Researcher: The target is a MADS-box domain-containing protein from Penicillium.

Target sequence: MAALKTTRSKNSSTRKLMHQKQYRRKANMLKKASEYSKMCDADVCVGIRMRETGQVHILSADSSGFWAFLISQLSSYYPTPTVMTDRDLEKTREETVSREQR

Starting minibinder: EELSEEEEEKKMKIGIKAAKEQVKKLPKDEQKEFKEELKGVSKEQIKENLRKNIKVFKKHGLNEKEQGFFYLLSLMLLILVIRSRRAKAAQ

A model of the two together, with the target as the first chain:
Amino acid sequence: MAALKTTRSKNSSTRKLMHQKQYRRKANMLKKASEYSKMCDADVCVGIRMRETGQVHILSADSSGFWAFLISQLSSYYPTPTVMTDRDLEKTREETVSREQR
Amino acid sequence: EELSEEEEEKKMKIGIKAAKEQVKKLPKDEQKEFKEELKGVSKEQIKENLRKNIKVFKKHGLNEKEQGFFYLLSLMLLILVIRSRRAKAAQ
Repeated sequence: MAALKTTRSKNSSTRKLMHQKQYRRKANMLKKASEYSKMCDADVCVGIRMRETGQVHILSADSSGFWAFLISQLSSYYPTPTVMTDRDLEKTREETVSREQR
Repeated sequence: EELSEEEEEKKMKIGIKAAKEQVKKLPKDEQKEFKEELKGVSKEQIKENLRKNIKVFKKHGLNEKEQGFFYLLSLMLLILVIRSRRAKAAQ
């Protein structure tokens, strides 16, 4: 029991930093996709496959729902894909910009 | 608005043929795996998938080229999902 926990402890902070880097990079990519979607009146979907784990992440700036059915087909994919939309980014931004001072 | 069963069957055959043509571009061992996985998909699953695709075609006003592209993607995704679940079961 103890040996398994010691081994995993060694890599904990490295995994956390990698996860934060991946999230920020995905959010930046989605911001660009959202800008394109709005400026060019386009439906944008980005698929990301992590080669080590097979984990899929989907980024969607797709207000018309053109890509929605294909994304829904992937809900049964293993491991289950994560989905991030431009609405998700707006929610996070609103929570960050709190105006308690006024 | 609704396609006849004959028209559905024709679209299904065209889509499956297109998917097989894309698979021919892969290494031969991957082609064999794809063919085995395709045999594991029932005709009813494929027909249901087509009907859902037809709803998308109508909703977004897709022309014939767009329909062909979209349906090919949908078929390839259906197989990809089955492959991912088989890989899990083999672990």

Modeller: All structures and effects on binding here are computed predictions, not laboratory measurements.

Researcher: Binder Asn53 grazes target Phe69, and binder Leu73 rests against target Leu70. Does Asn53Phe+Leu73Trp weaken the interaction?

Modeller: Yes, the predicted interaction weakens greatly, and no reliable bound arrangement emerges. The larger rings may crowd the target helix, though neither edit can be singled out.

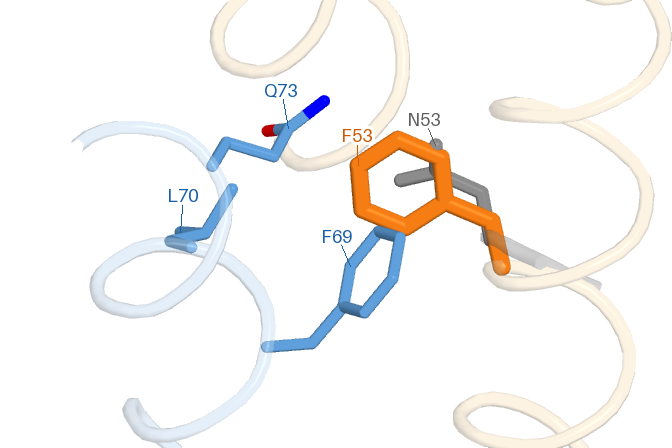
Asn53Phe near target Phe69, Leu70 and Gln73, with the old side chain gray, the new one orange and the target blue. Dashes in these pictures mark polar contacts in a single prediction; the text follows the consensus of the predictions, so the two can differ.

Researcher: Binder Lys52 and Lys88 touch target Phe69 and Tyr78 respectively, while binder Ser74 hydrogen-bonds to target Gln73. Is binding lower or higher after Lys52Ile+Ser74Lys+Lys88Met?

Modeller: Predicted binding is much lower, and the binder's placement becomes uncertain. One possibility is that a long, charged lysine cannot fit where serine did.

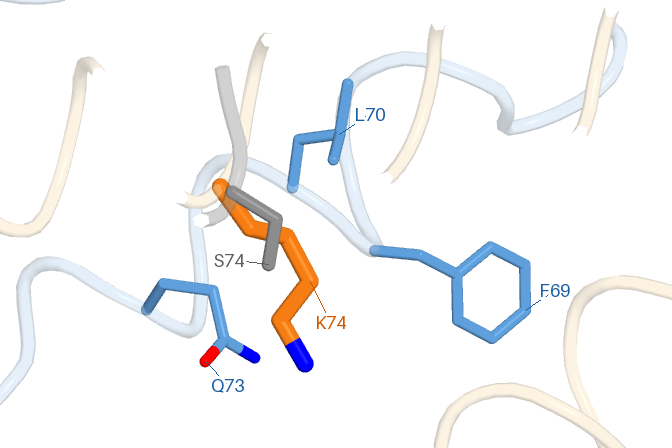
Ser74Lys beside target Phe69, Leu70 and Gln73.

Researcher: Binder His60, on helix 3, lies against Ser64 and Phe66 in a target loop. Should I prioritize His60Leu?

Modeller: No, deprioritize it; predicted binding falls. Leucine keeps target Phe66 but loses Ser64, and binder Leu80 leaves target Tyr77. A branched side chain may cover this loop less well than a flat ring.

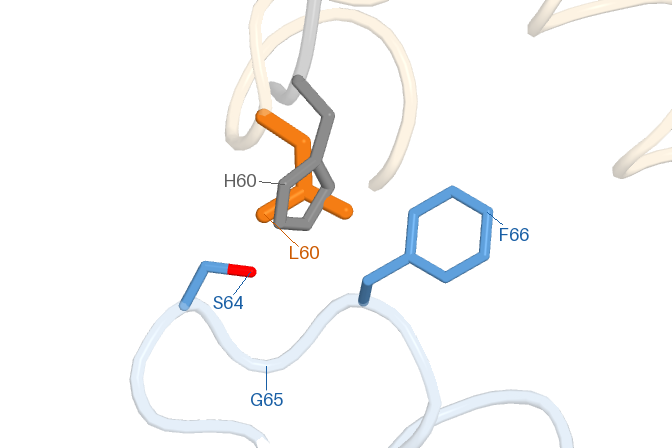
His60Leu beside target Ser64, Gly65 and Phe66.

Researcher: Binder Phe70, on helix 4, nestles among target Phe66, Phe69 and Leu70. Does the binder bind better with Phe70Val?

Modeller: No, it is predicted to bind worse, with no dependable placement. Valine is probably too small to span that hydrophobic cluster.

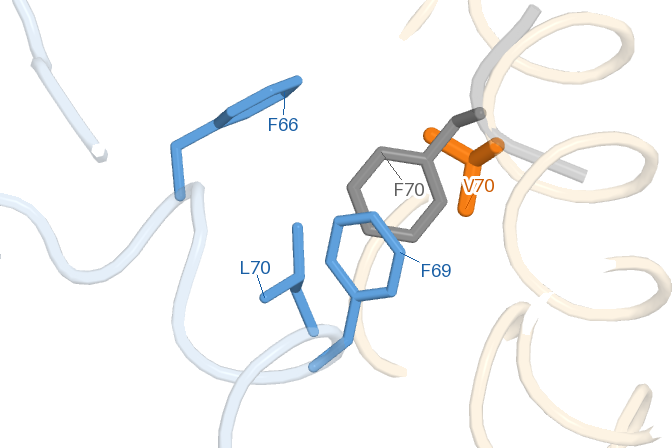
Phe70Val beside target Phe66, Phe69 and Leu70.

Researcher: Binder Asn49 brushes target Phe69 and Gln73, while binder His60 meets the target loop. Does Asn49Ser+His60Asn make the association less stable?

Modeller: Yes, the modelled association becomes far less stable. The new contacts are unclear, but replacing the ring with a small polar amide may leave target Phe66 poorly covered.

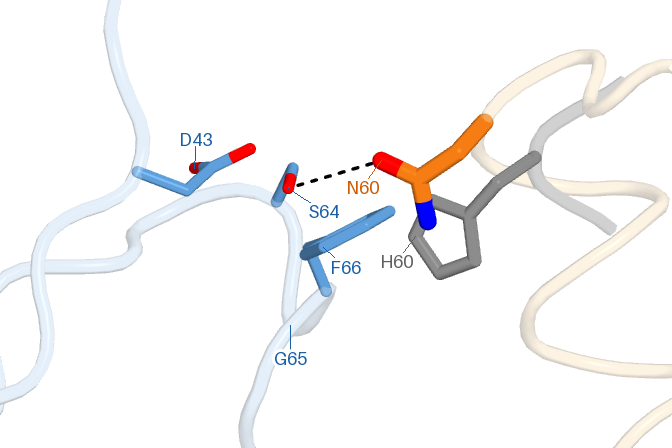
His60Asn with target Asp43, Ser64, Gly65 and Phe66.

Researcher: Binder His60 and loop residue Leu62 share target Phe66, and binder Asn53 skims target Phe69. Does Asn53Asp+His60Tyr+Leu62Ala weaken the interaction?

Modeller: Yes, severely in the prediction, leaving no trustworthy arrangement. Lost leucine packing or a charge beside target Phe69 could be responsible, so tyrosine's own effect is unknown.

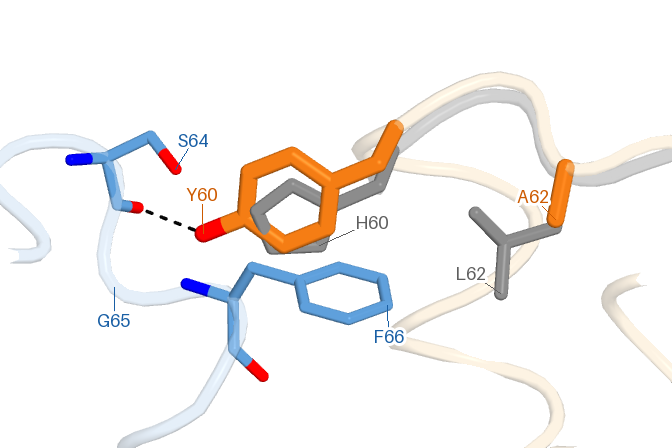
His60Tyr+Leu62Ala beside target Ser64, Gly65 and Phe66.

Researcher: Binder Phe70 occupies the hydrophobic cluster, and Leu78 grazes target Gln73. Binder Ser84 touches target Tyr77 and Tyr78, hydrogen-bonding to the latter's backbone. Should I prioritize Phe70Ile+Leu78Phe+Ser84Asn?

Modeller: No, expected binding falls, and the complex is too uncertain to interpret. Isoleucine may share valine's shortcoming, though the other edits could contribute.

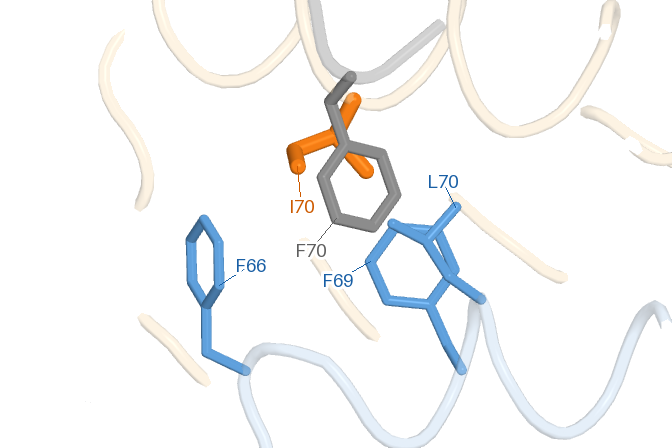
Phe70Ile near target Phe66, Phe69 and Leu70.

Researcher: Binder Leu80 and Ser84 both meet target Tyr77. Is binding better with Leu80Ala+Ser84Tyr?

Modeller: No, it is predicted to be far worse, without a convincing docked position. Alanine removes hydrophobic surface, while tyrosine may be too bulky where serine approached the target backbone.

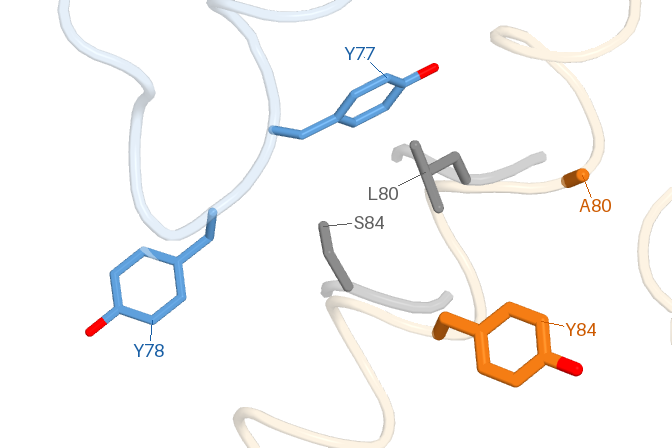
Leu80Ala+Ser84Tyr beside target Tyr77 and Tyr78.

Researcher: The working design is still the starting sequence, with His60 against target Ser64 and Phe66. Does His60Phe make the association less stable?

Modeller: No, the predicted association becomes more stable. Phenylalanine keeps both contacts and adds target Gly65. Its larger, nonpolar ring probably lies well along the loop, where glycine leaves the backbone accessible. His60Phe joins the working design.

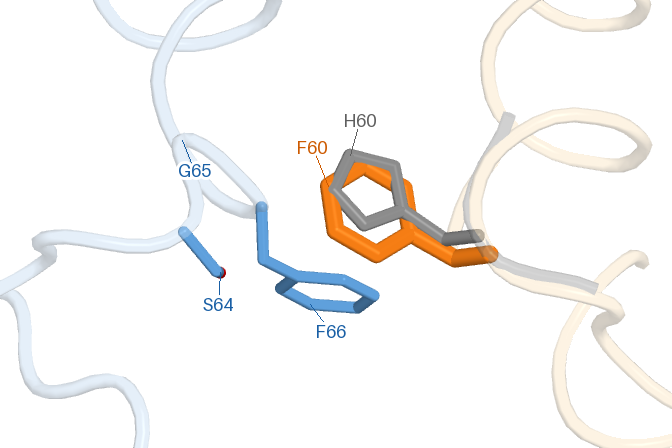
His60Phe beside target Ser64, Gly65 and Phe66.

Researcher: Binder Gln22, on helix 1, has no lasting target contact, while binder Leu77 touches target Leu70 and Leu74. Is binding lower or higher after Gln22Glu+Leu77Ile?

Modeller: Higher, as modelled. Binder Ile77 keeps both leucines and adds target Gln73, although binder Val81 loses target Leu74. Binder Glu22 stays off the interface, so isoleucine's different branching is a plausible but unproven cause. Both edits carry forward.

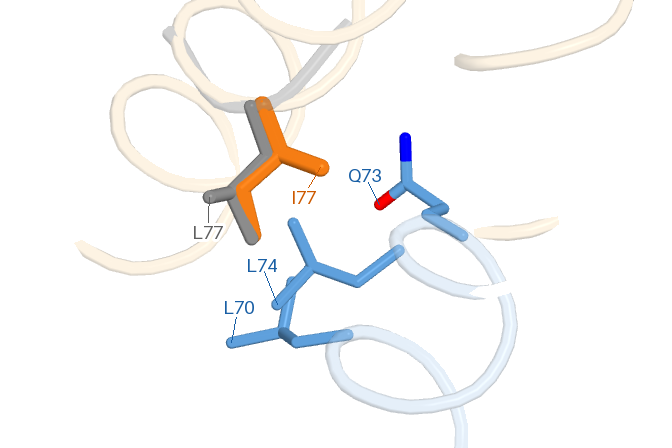
Leu77Ile beside target Leu70, Gln73 and Leu74.

Researcher: Binder Lys59 just reaches target Ser64, and binder Phe60 spans target Ser64 through Phe66. Should I prioritize Lys59Thr+Phe60Met?

Modeller: No, predicted binding falls sharply. Threonine makes no persistent contact, and methionine keeps only target Phe66. Binder Phe70 and Leu80 regain target Phe69 and Tyr77 respectively, but losing the ring's coverage of the loop probably matters more.

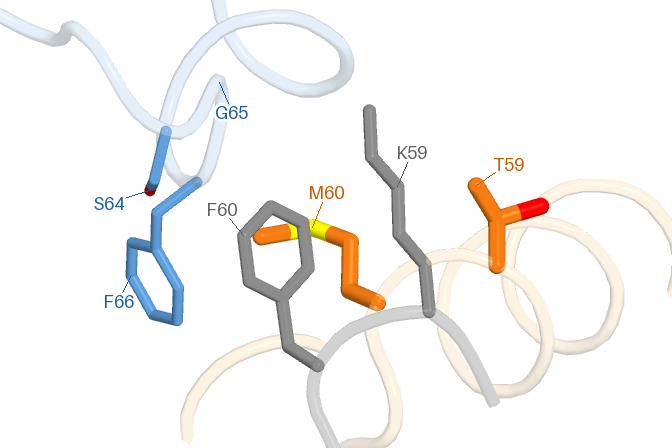
Lys59Thr+Phe60Met near target Ser64, Gly65 and Phe66.

Researcher: In the working design, Phe70 touches target Phe66 and Leu70, binder Leu78 brushes target Gln73, and binder Ser84 bonds to target Tyr78's backbone. Is binding better with Phe70Leu+Leu78Ala+Ser84Pro?

Modeller: No, computed binding is much worse, and the contacts cannot be assigned. Proline removes the serine hydroxyl and may distort helix 4, perhaps compounding the loss of the aromatic ring.

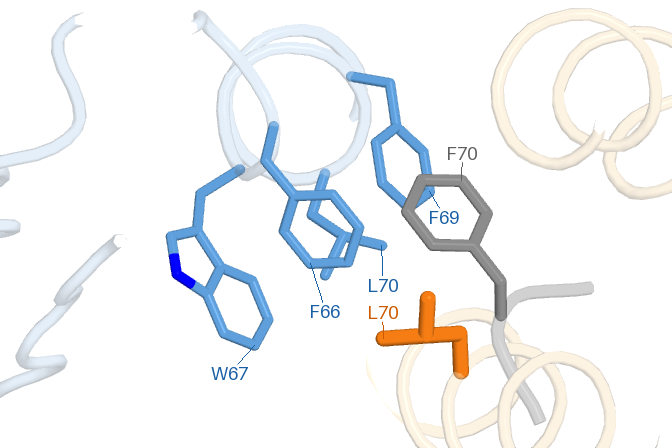
Phe70Leu with target Phe66, Trp67, Phe69 and Leu70.

Researcher: Binder Gly15 and Ile54 lack regular target contacts, while binder Phe70 meets target Phe66 and Leu70. Does Gly15Ala+Ile54Val+Phe70Tyr make the association less stable?

Modeller: No, it is predicted to become more stable. Tyrosine preserves the packing and adds a hydrogen bond to target Phe66's backbone. That may explain the gain, though alanine could also steady helix 1. Binder Ala15 and Val54 remain off the interface, and all three edits enter the working design.

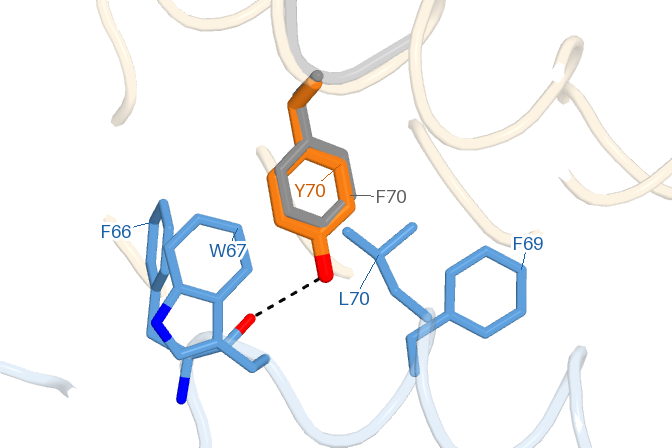
Phe70Tyr with target Phe66, Trp67, Phe69 and Leu70.

Researcher: Binder Phe60 covers the target loop, binder Leu78 skims target Gln73, and binder Arg85 hydrogen-bonds to target Ser76's backbone. Does Phe60Gln+Leu78Tyr+Arg85Glu weaken the interaction?

Modeller: Yes, the modelled interaction weakens. Glutamine bonds to target Ser64's backbone but packs only against Phe66, and the new tyrosine still just skims Gln73. Glutamate cannot donate arginine's hydrogen bond, and binder Ser84 loses its packing against target Tyr78. These losses probably outweigh the new bond.

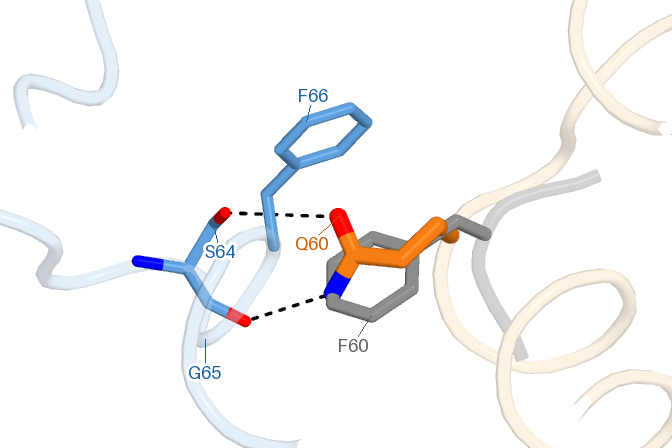
Phe60Gln beside target Ser64, Gly65 and Phe66.

Researcher: Binder Val81 sits against target Ser76 and Tyr77, beside binder Arg85's hydrogen bond. Is binding lower or higher after Val81Tyr+Arg85Ser?

Modeller: Much lower, by prediction. Tyrosine keeps only target Ser76, and serine has no consistent partner. This patch may need both valine's compact fit and arginine's reach.

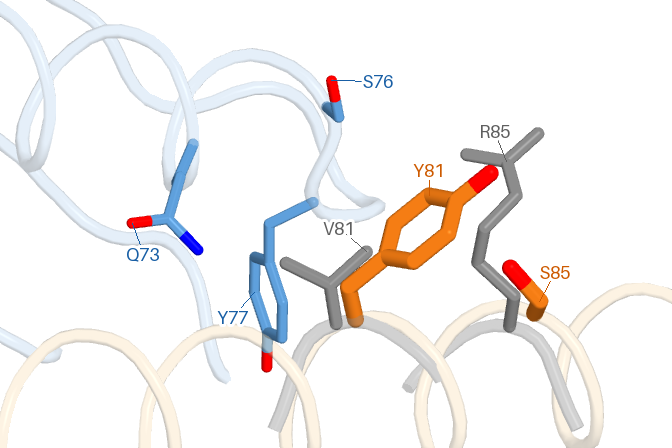
Val81Tyr+Arg85Ser near target Gln73, Ser76 and Tyr77.

Researcher: Binder Leu73 touches target Leu70, binder Leu78 grazes target Gln73, and binder Lys88 lies against target Tyr78. Should I prioritize Leu73Met+Leu78Pro+Lys88Glu?

Modeller: No, this variant's expected binding drops steeply. Methionine adds target Trp67 and the other two positions keep their partners, but binder Ser74 loses a hydrogen bond to target Gln73. Proline may disturb helix 4 one turn from that serine.

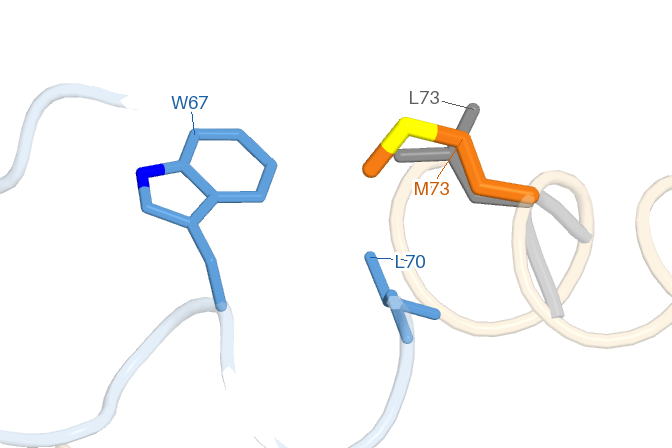
Leu73Met beside target Trp67 and Leu70.

Researcher: Binder Ser74 hydrogen-bonds to target Gln73 through both backbone and side chain. Does the binder bind better with Ser74Asn?

Modeller: No, predicted binding is worse. Asparagine keeps those bonds and reaches target Phe69, and gains elsewhere include a bond from binder Asn49 to target Gln73. However, binder Tyr70 loses target Leu70. The extra bulk may disturb central packing, but the contacts do not fully explain the result.

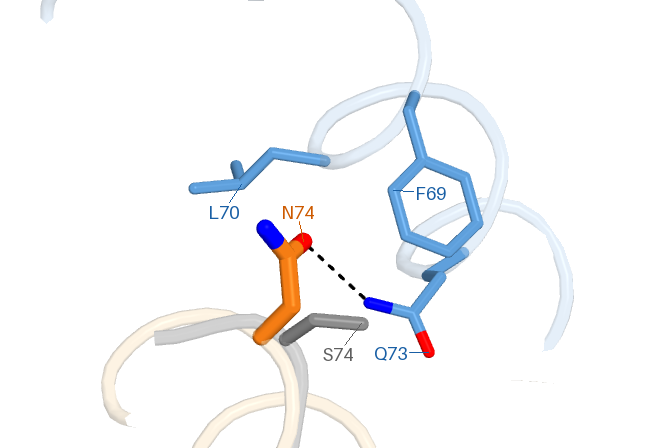
Ser74Asn beside target Phe69, Leu70 and Gln73.

Researcher: Which design is best overall?

Modeller: The one carrying Gly15Ala+Gln22Glu+Ile54Val+His60Phe+Phe70Tyr+Leu77Ile. It is predicted to bind far better than the start, with a confidently modelled interface.

Final sequence: EELSEEEEEKKMKIAIKAAKEEVKKLPKDEQKEFKEELKGVSKEQIKENLRKNVKVFKKFGLNEKEQGFYYLLSLMILILVIRSRRAKAAQ

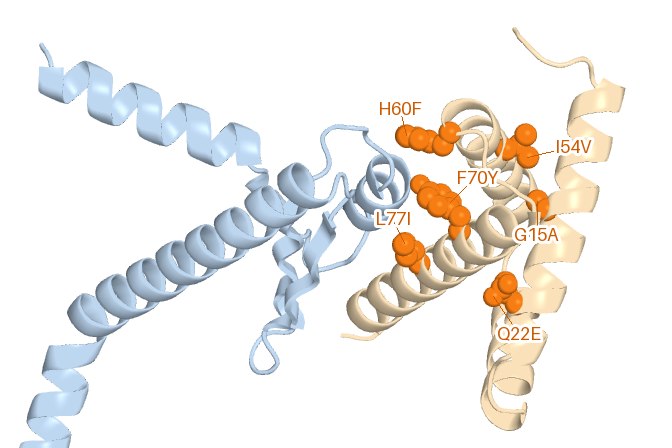
The final complex, with the target pale blue, the binder pale orange and side chains that differ from the start as orange spheres.

Researcher: What does this target want from a binder?

Modeller: The predictions favor aromatic rings around target Phe66: phenylalanine at binder position 60 to cover the loop, and tyrosine at 70 to combine packing with a backbone hydrogen bond. Only the former's benefit is seen in isolation.

They also favor keeping the surrounding support. Binder Leu62 meets target Phe66, binder Lys52, Asn53 and Val56 gather around target Phe69, and binder Leu73 and Ile77 cover the target's leucines. Small serines at binder positions 74 and 84 bond to target Gln73 and Tyr78, while the binder's compact Val81 and long Arg85 and Lys88 hold target Ser76 through Tyr78.

The predictions argue against nonaromatic residues at binder positions 60 and 70, extra bulk at 74, 81 or 84, losing Arg85, and proline in helix 4, although several of these cautions rest on combined edits.